# Fitting a minibinder to a plant autophagy-related protein

A tyrosine stood out from one helix of the target, an autophagy-related protein from flowering plants, offering an aromatic face beside a run of arginine and lysine side chains. The starting design, a 77-residue minibinder, laid its second helix across that ring and paired an extended loop with a nearby target strand.

Target sequence: MAKSSFKLEHPLERRQAEAARIREKYPDRIPVIVEKAERSDIPDIDKKKYLVPADLTVGQFVYVVRKRIKLSAEKAIFIFVKNTLPSTAAMMSAIYEESKDEDGFLYMTYSGENTFGSM

Starting binder: DEEVKKEYDVITYKDVEFTEEFPRIQVLEAINMLLSIIKANGGNVSIEFIISYIKGFLKHMVDVAIRDREYKAKREQ

This is the structural model for those sequences.
Amino acid sequence: MAKSSFKLEHPLERRQAEAARIREKYPDRIPVIVEKAERSDIPDIDKKKYLVPADLTVGQFVYVVRKRIKLSAEKAIFIFVKNTLPSTAAMMSAIYEESKDEDGFLYMTYSGENTFGSM
Amino acid sequence: DEEVKKEYDVITYKDVEFTEEFPRIQVLEAINMLLSIIKANGGNVSIEFIISYIKGFLKHMVDVAIRDREYKAKREQ
């Protein structure tokens, strides 16, 4: 069972309050928590909290994450939602509605290996 | 506002602008991902899966290119 460090550090009520406040202030954006998969040697990301335009595609967001971790072009990155690889063409708003957490954030995990959540 | 921007990376369409770099990285990522999937399955990947994967990627590239042109047109108005 993969555990989010953001969820471990912040009780549900605080996460819910933060997500609600952000959605009110930025209604056209999706609040996303991006975390590295355990035991992956891919570079760490500086910021784990993202506000993304609702019609950004998964593929566009993956591009952003690559740039933020400064991943060299030859290295693979996989970004998972609830242990599943989302369609590159899916809009972030669609993923949010399908897979948002009870706290109101969308959680995504990145890894250099495609074995996370394949089981 | 300023505290939010310190904690959150606020993404804009400039971060994904369809310049030469963007599609180049997208193509390399698609190749790396497909190769990684094939390797993870020990080469046991159907041609139908490969075709579907490539079709999905090309659709993505077309969609984002069209949206980028629409975004730039709106910005100029």

All structures and outcomes here were predicted by a model, and none was measured. Each step mutated the incumbent, the best binder up to that point, and was judged against it.

## 1. N32H

The N32H substitution enhanced predicted affinity for the target. In the binder's second helix, N32 had rested against target A76. Histidine kept that contact and added a hydrogen bond to the backbone of target E74, plausibly because its ring carried a donor farther out. This variant became the incumbent.

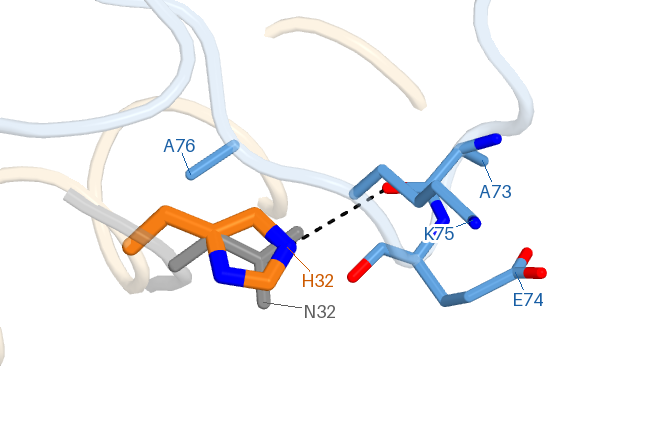
N32H beside target A73, E74, K75 and A76, with the old side chain gray, the new one orange and target residues blue. Each close-up shows one of several predicted models, with close polar atoms joined by dashes; the text follows the consensus of the predictions, so the two can differ.

## 2. I25T

With I25T introduced, the binder's computed affinity fell. Binder I25 lay against target Y63 and R66, and threonine reached both as well. The smaller, more polar side chain probably covered the ring and the arginine's hydrocarbon stem less effectively. Isoleucine stayed.

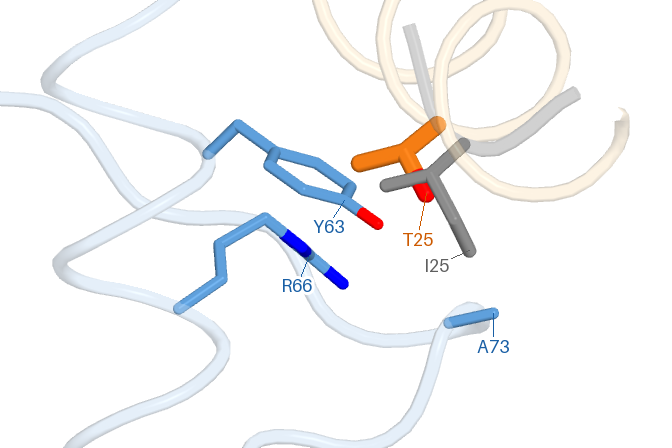
I25T with target Y63, R66 and A73.

## 3. E21D

Relative to the incumbent, E21D was predicted to bind worse. Binder E21 made a hydrogen bond to target Y63 and a salt bridge to target K67. Aspartate preserved both, so the contacts did not explain the decline, though a shorter side chain may have reached them less comfortably. Glutamate was retained.

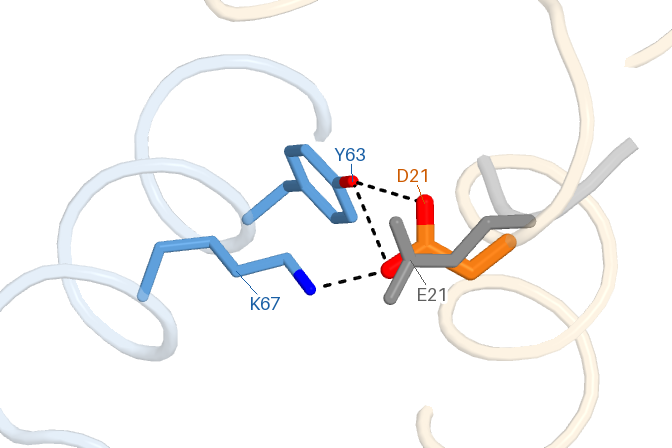
E21D with target Y63 and K67.

## 4. F22M

The F22M substitution sharply reduced predicted affinity. The binder's phenylalanine had leaned on target Q60 and Y63, whereas methionine met only Y63. Both side chains are hydrophobic, which suggested that the broad, rigid shape of the ring mattered here. The mutation was discarded.

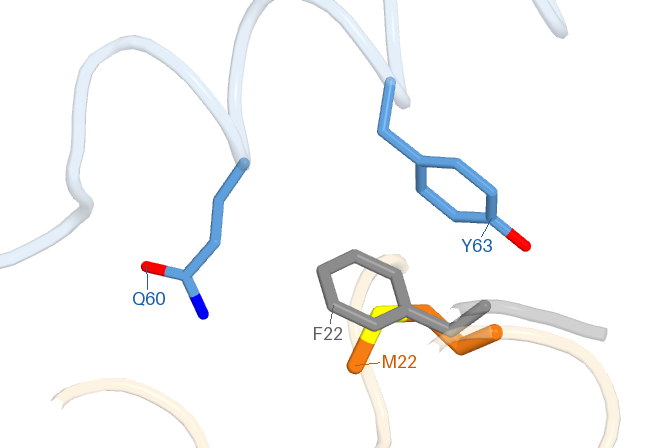
F22M with target Q60 and Y63.

## 5. Y8D/Q26I

With Y8D/Q26I introduced, expected affinity fell steeply. The variant could not be placed reliably on the target, leaving its contacts unknown. In the incumbent, Y8 nestled among target I22, K49, Y50, L51 and F105 and hydrogen-bonded to target E18, while binder Q26 bonded to the backbone of target G59.

Aspartate would put a charge into a largely hydrophobic pocket near a glutamate, and isoleucine's side chain cannot form hydrogen bonds. Either could have done harm, and neither was kept.

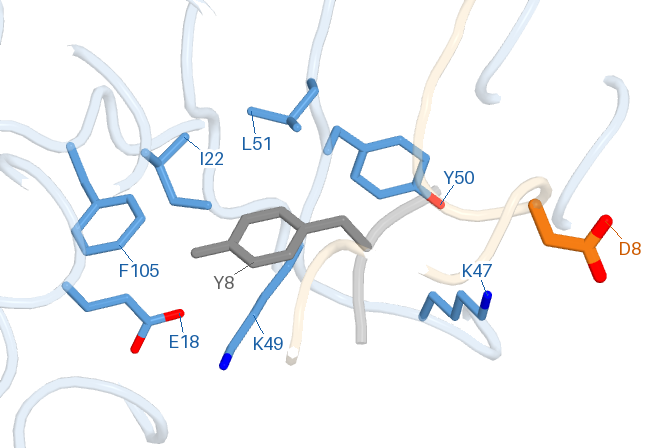
Y8D laid onto the earlier design's pose, among target E18, I22, K47, K49, Y50, L51 and F105.

## 6. D1N/K5R

D1N/K5R was predicted to bind about as well as the incumbent. The binder's first residue traded a salt bridge with target K25 for a hydrogen bond to target Y26. Position 5 still bonded to target K47 through its backbone, which needs no particular side chain. Binder H60 lost contact with target G59, and the incumbent stood.

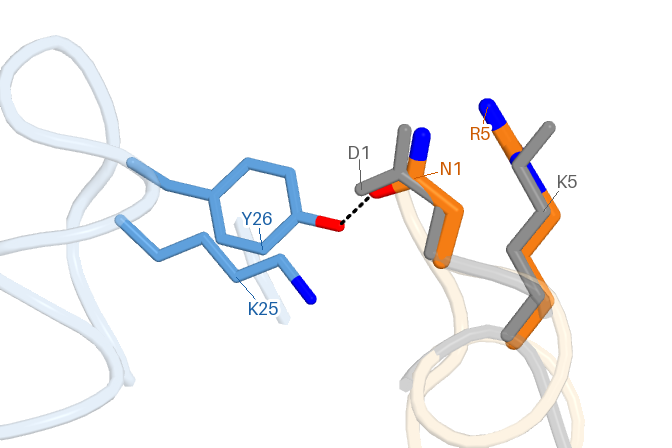
D1N/K5R with target K25 and Y26.

## 7. V4A/Q26R

The V4A/Q26R pair reduced modelled affinity. Binder V4 had touched target I22 and Y26, but alanine reached only Y26. Arginine at binder position 26 lay against target G59 without glutamine's hydrogen bond.

Elsewhere, binder E21 lost its bond to target Y63 and binder H60 left target G59 and T88, although binder D1 gained packing against target K25. Both mutations may have contributed, and both were dropped.

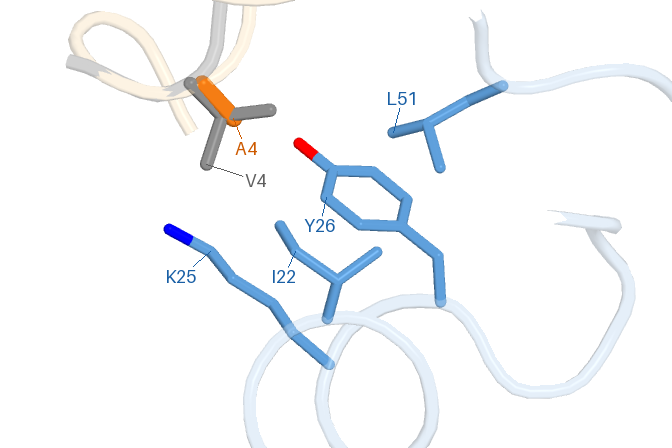
V4A with target I22, K25, Y26 and L51.

## 8. F22R/I37L

With F22R/I37L introduced, predicted affinity dropped a long way. Like methionine before it, binder R22 kept target Y63 and lost target Q60. Binder L37 reached target M119, whereas isoleucine had lacked a regular partner.

Binder E21 also lost its bonds to target Y63 and K67, as did binder Q26 to target G59. Removing the ring was the likelier cause, given step 4, but I37L was never tested alone. The incumbent remained.

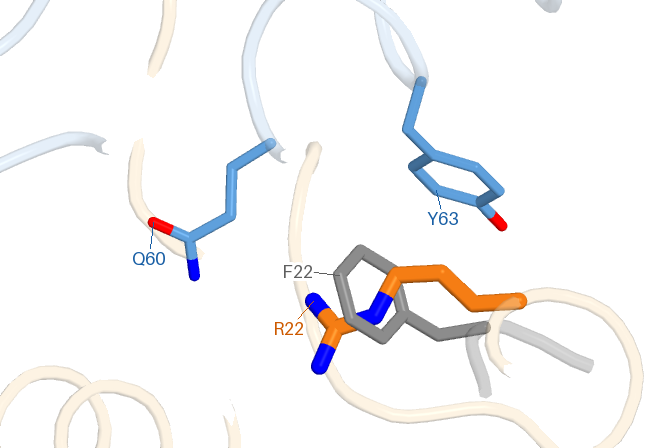
F22R with target Q60 and Y63.

## 9. E29F/M33F

Relative to the incumbent, E29F/M33F was predicted to bind far worse. Binder position 29 exchanged a salt bridge with target R66 for simple packing, and F33 met target F78 and L85 as methionine had.

Binder E21 lost its bonds to target Y63 and K67, and binder H32 came off target A76, while the backbone of binder D15 gained a bond to target K67. Two bulky rings may have unsettled the helix. Neither was carried forward.

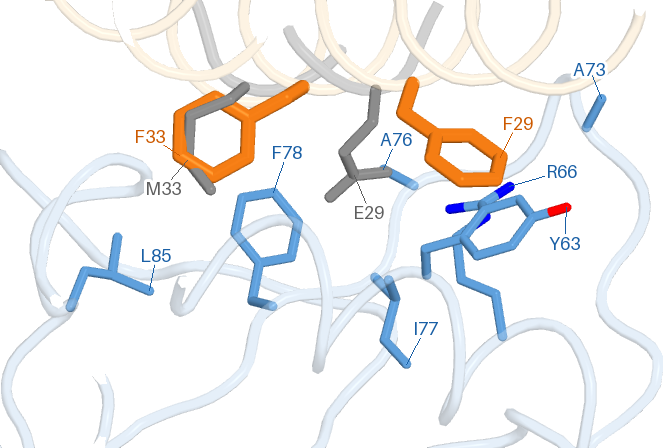
E29F/M33F with target Y63, R66, A73, A76, I77, F78 and L85.

## 10. R69K

The R69K substitution was neutral with respect to predicted affinity. Neither side chain at this position in the binder's third helix engaged the target consistently, and the positive charge was conserved. Arginine stayed.

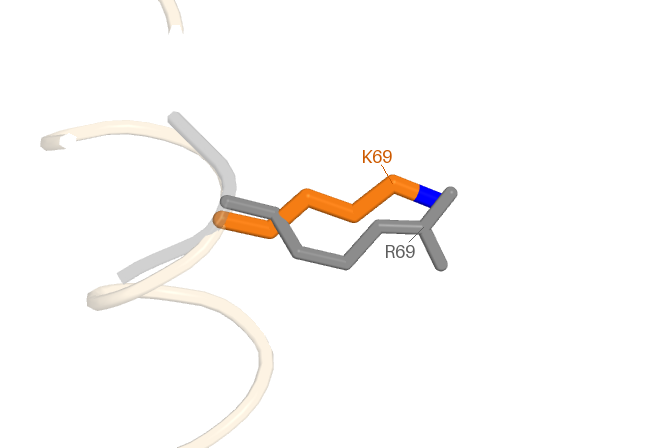
R69K, with no target residue near enough to draw.

## 11. H32Q/V64L

With H32Q/V64L introduced, computed affinity held steady. Binder Q32 still rested on target A76 but lacked histidine's bond to the target E74 backbone. Binder L64 touched target Q60 as valine had, and binder H60 lost target G59. Leucine may have offset a loss at position 32, or glutamine may have served adequately. The pair could not distinguish these readings and was not adopted.

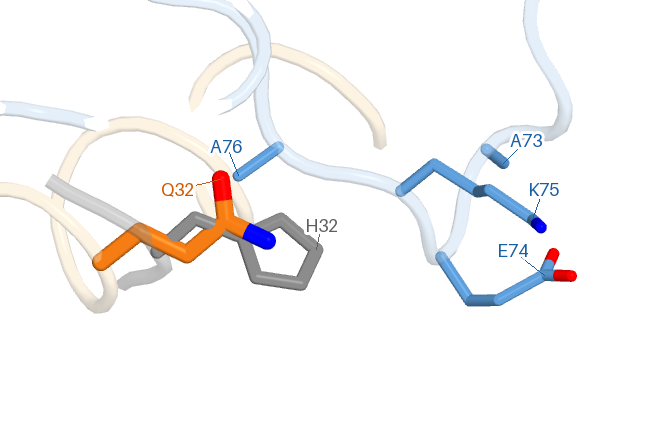
H32Q with target A73, E74, K75 and A76.

## 12. A30S

A30S was expected to bind much like the incumbent. Although it sat in the binder's second helix, position 30 made no lasting target contact as alanine or serine, so the added hydroxyl apparently had little to offer. Alanine was retained.

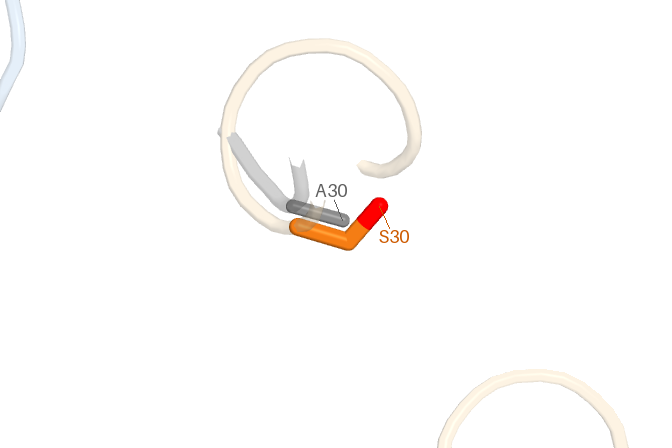
A30S, with no target residue close enough to show.

## 13. D1E/E21K

The D1E/E21K pair reduced predicted affinity. Binder E1 only grazed target K25 and Y26, giving up the salt bridge to K25. Binder K21 scarcely reached target Y63 and lost the bridge to target K67, which gained a bond from the backbone of binder D15.

Because step 6 had tolerated losing the terminal bridge, placing a positive charge near target K67 seemed the likelier problem. Both mutations were set aside.

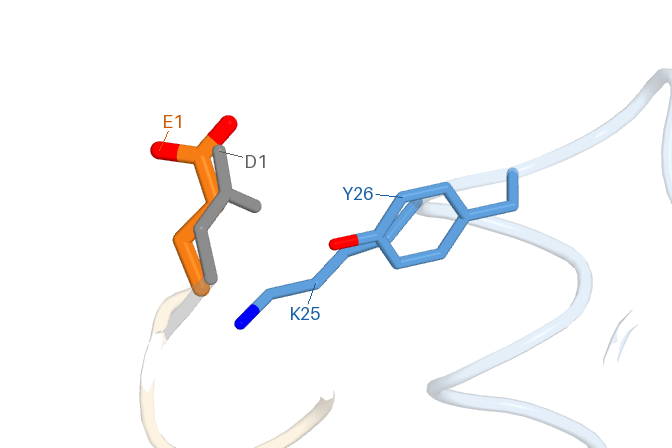
D1E with target K25 and Y26.

## 14. E29Q/V64L

With E29Q/V64L introduced, modelled affinity rose. Binder Q29 replaced the salt bridge to target R66 with a hydrogen bond, settled against target V62 and I77, and bonded to the I77 backbone. Binder L64 kept target Q60, while binder H60 lost target G59 and T88.

An amide can both donate and accept hydrogen bonds, which may have suited this spot better than a carboxylate. The contacts pointed to glutamine, but neither mutation was isolated. Both entered the incumbent.

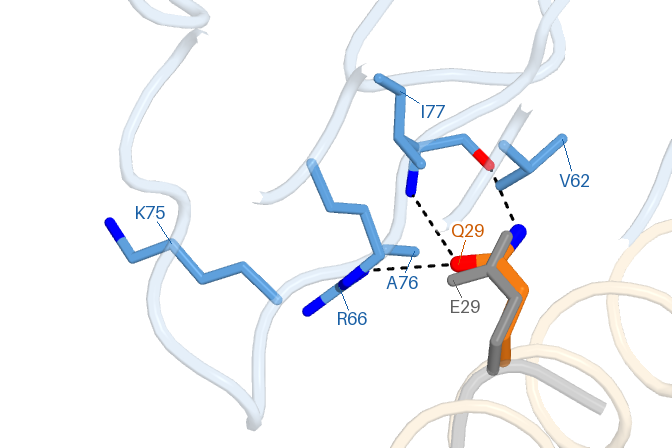
E29Q with target V62, R66, K75, A76 and I77.

## 15. V16H/L28M

Relative to the new incumbent, V16H/L28M was predicted to bind about the same. Binder H16 kept target L56 but lost target Q60. Binder M28 merely brushed target A73 and E74, where leucine had sat against A73.

Binder Y13 released target P53, D55 and L56, while binder V10, I11 and H60 gained target L51, F61 and T88, respectively. These shifts may have cancelled out, and the incumbent was unchanged.

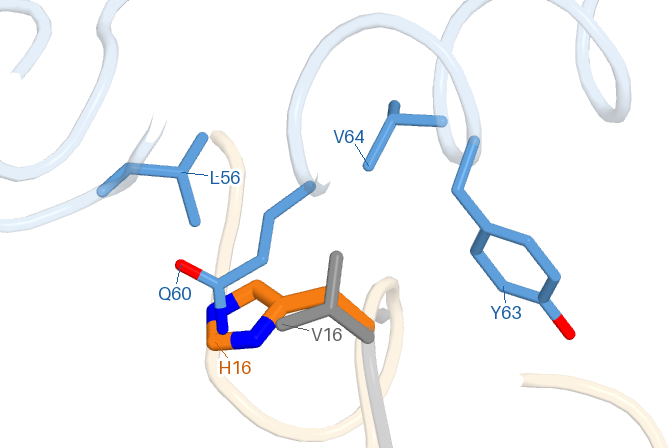
V16H with target L56, Q60, Y63 and V64.

## 16. D9Y/V16M

The D9Y/V16M pair left predicted affinity essentially unchanged. Binder Y9 lost aspartate's salt bridge to target R68, yet still lay against target Y50 and R68 and kept the backbone pairing with target K49 and L51. That pairing perhaps mattered more than the charge.

Binder M16 held target L56 but not Q60. Binder I11 exchanged target Y50 for L56 and F61, and binder Y13 lost target P53 and D55. Neither mutation was kept.

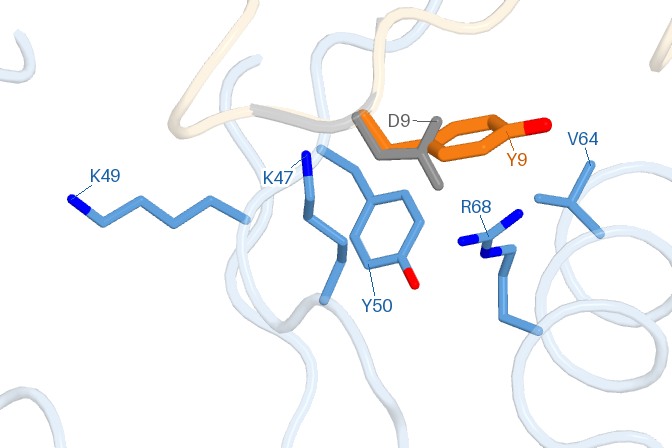
D9Y with target K47, K49, Y50, V64 and R68.

## 17. M33I/E76D

With M33I/E76D introduced, computed affinity rose. Binder M33 had rested on target F78, whereas isoleucine only skimmed target F78, L85 and T88. Binder position 76 had no stable target partner before or after.

In the binder's third helix, H60 regained target T88 and R67 added packing against target D55. The helices may have settled differently, but the mutated residues' own contacts did not explain the gain. Both mutations were carried forward.

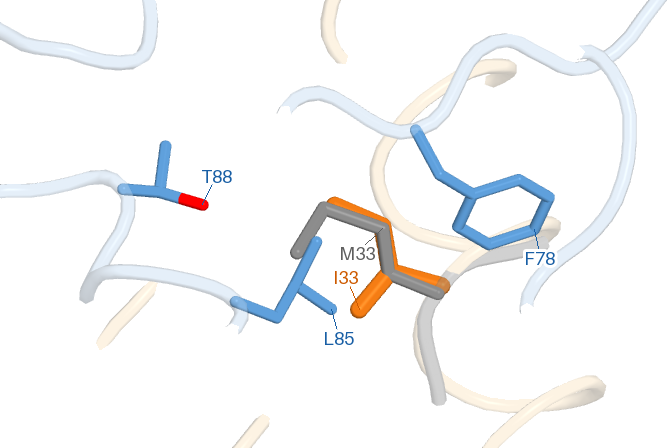
M33I with target F78, L85 and T88.

## The resulting design and what the target wants

The best design combined E29Q/N32H/M33I/V64L/E76D. It was predicted to bind far better than the start, with a confidently modelled interface.

Final binder: DEEVKKEYDVITYKDVEFTEEFPRIQVLQAIHILLSIIKANGGNVSIEFIISYIKGFLKHMVDLAIRDREYKAKRDQ

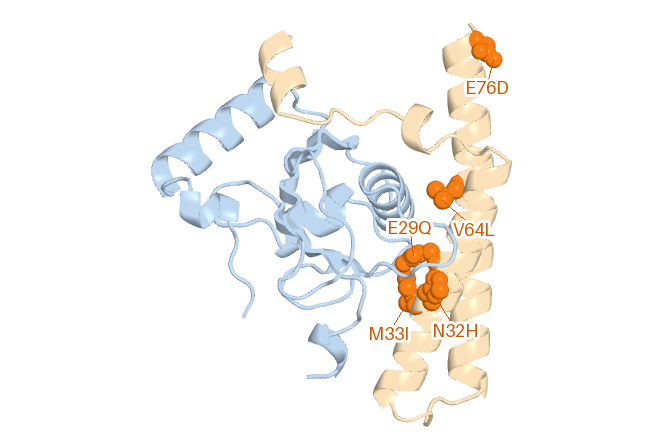
The final complex, with the target pale blue, the binder pale orange and side chains that differ from the start as orange spheres.

Along the binder's extended loop, the predictions favored designs with aromatic Y8 in the pocket around target I22, L51 and F105, and with positions 9 and 11 pairing their backbones to the target strand. Hydrophobic binder I11 lay against target V52, P53 and V64, though it was never varied.

In the binder's second helix, the clearest preferences surrounded target Y63: phenylalanine at 22, hydrophobic isoleucine at 25, and glutamate at 21 reaching target K67. Farther along, the predictions favored side chains able to hydrogen-bond to the target backbone, namely H32 and, on evidence from paired mutations only, Q26 and Q29. Binder I33, L64 and D76 belonged to favorable pairs, with their separate contributions unknown.

The predictions disfavored replacing the ring at binder position 22, shortening the acid at 21, or making 25 smaller and polar. Paired mutations also argued against an acid at 8, a positive charge at 21, alanine at 4, loss of the amide at 26, and bulky rings at both 29 and 33. Conservative changes away from the interface, at 30 and 69, made little predicted difference.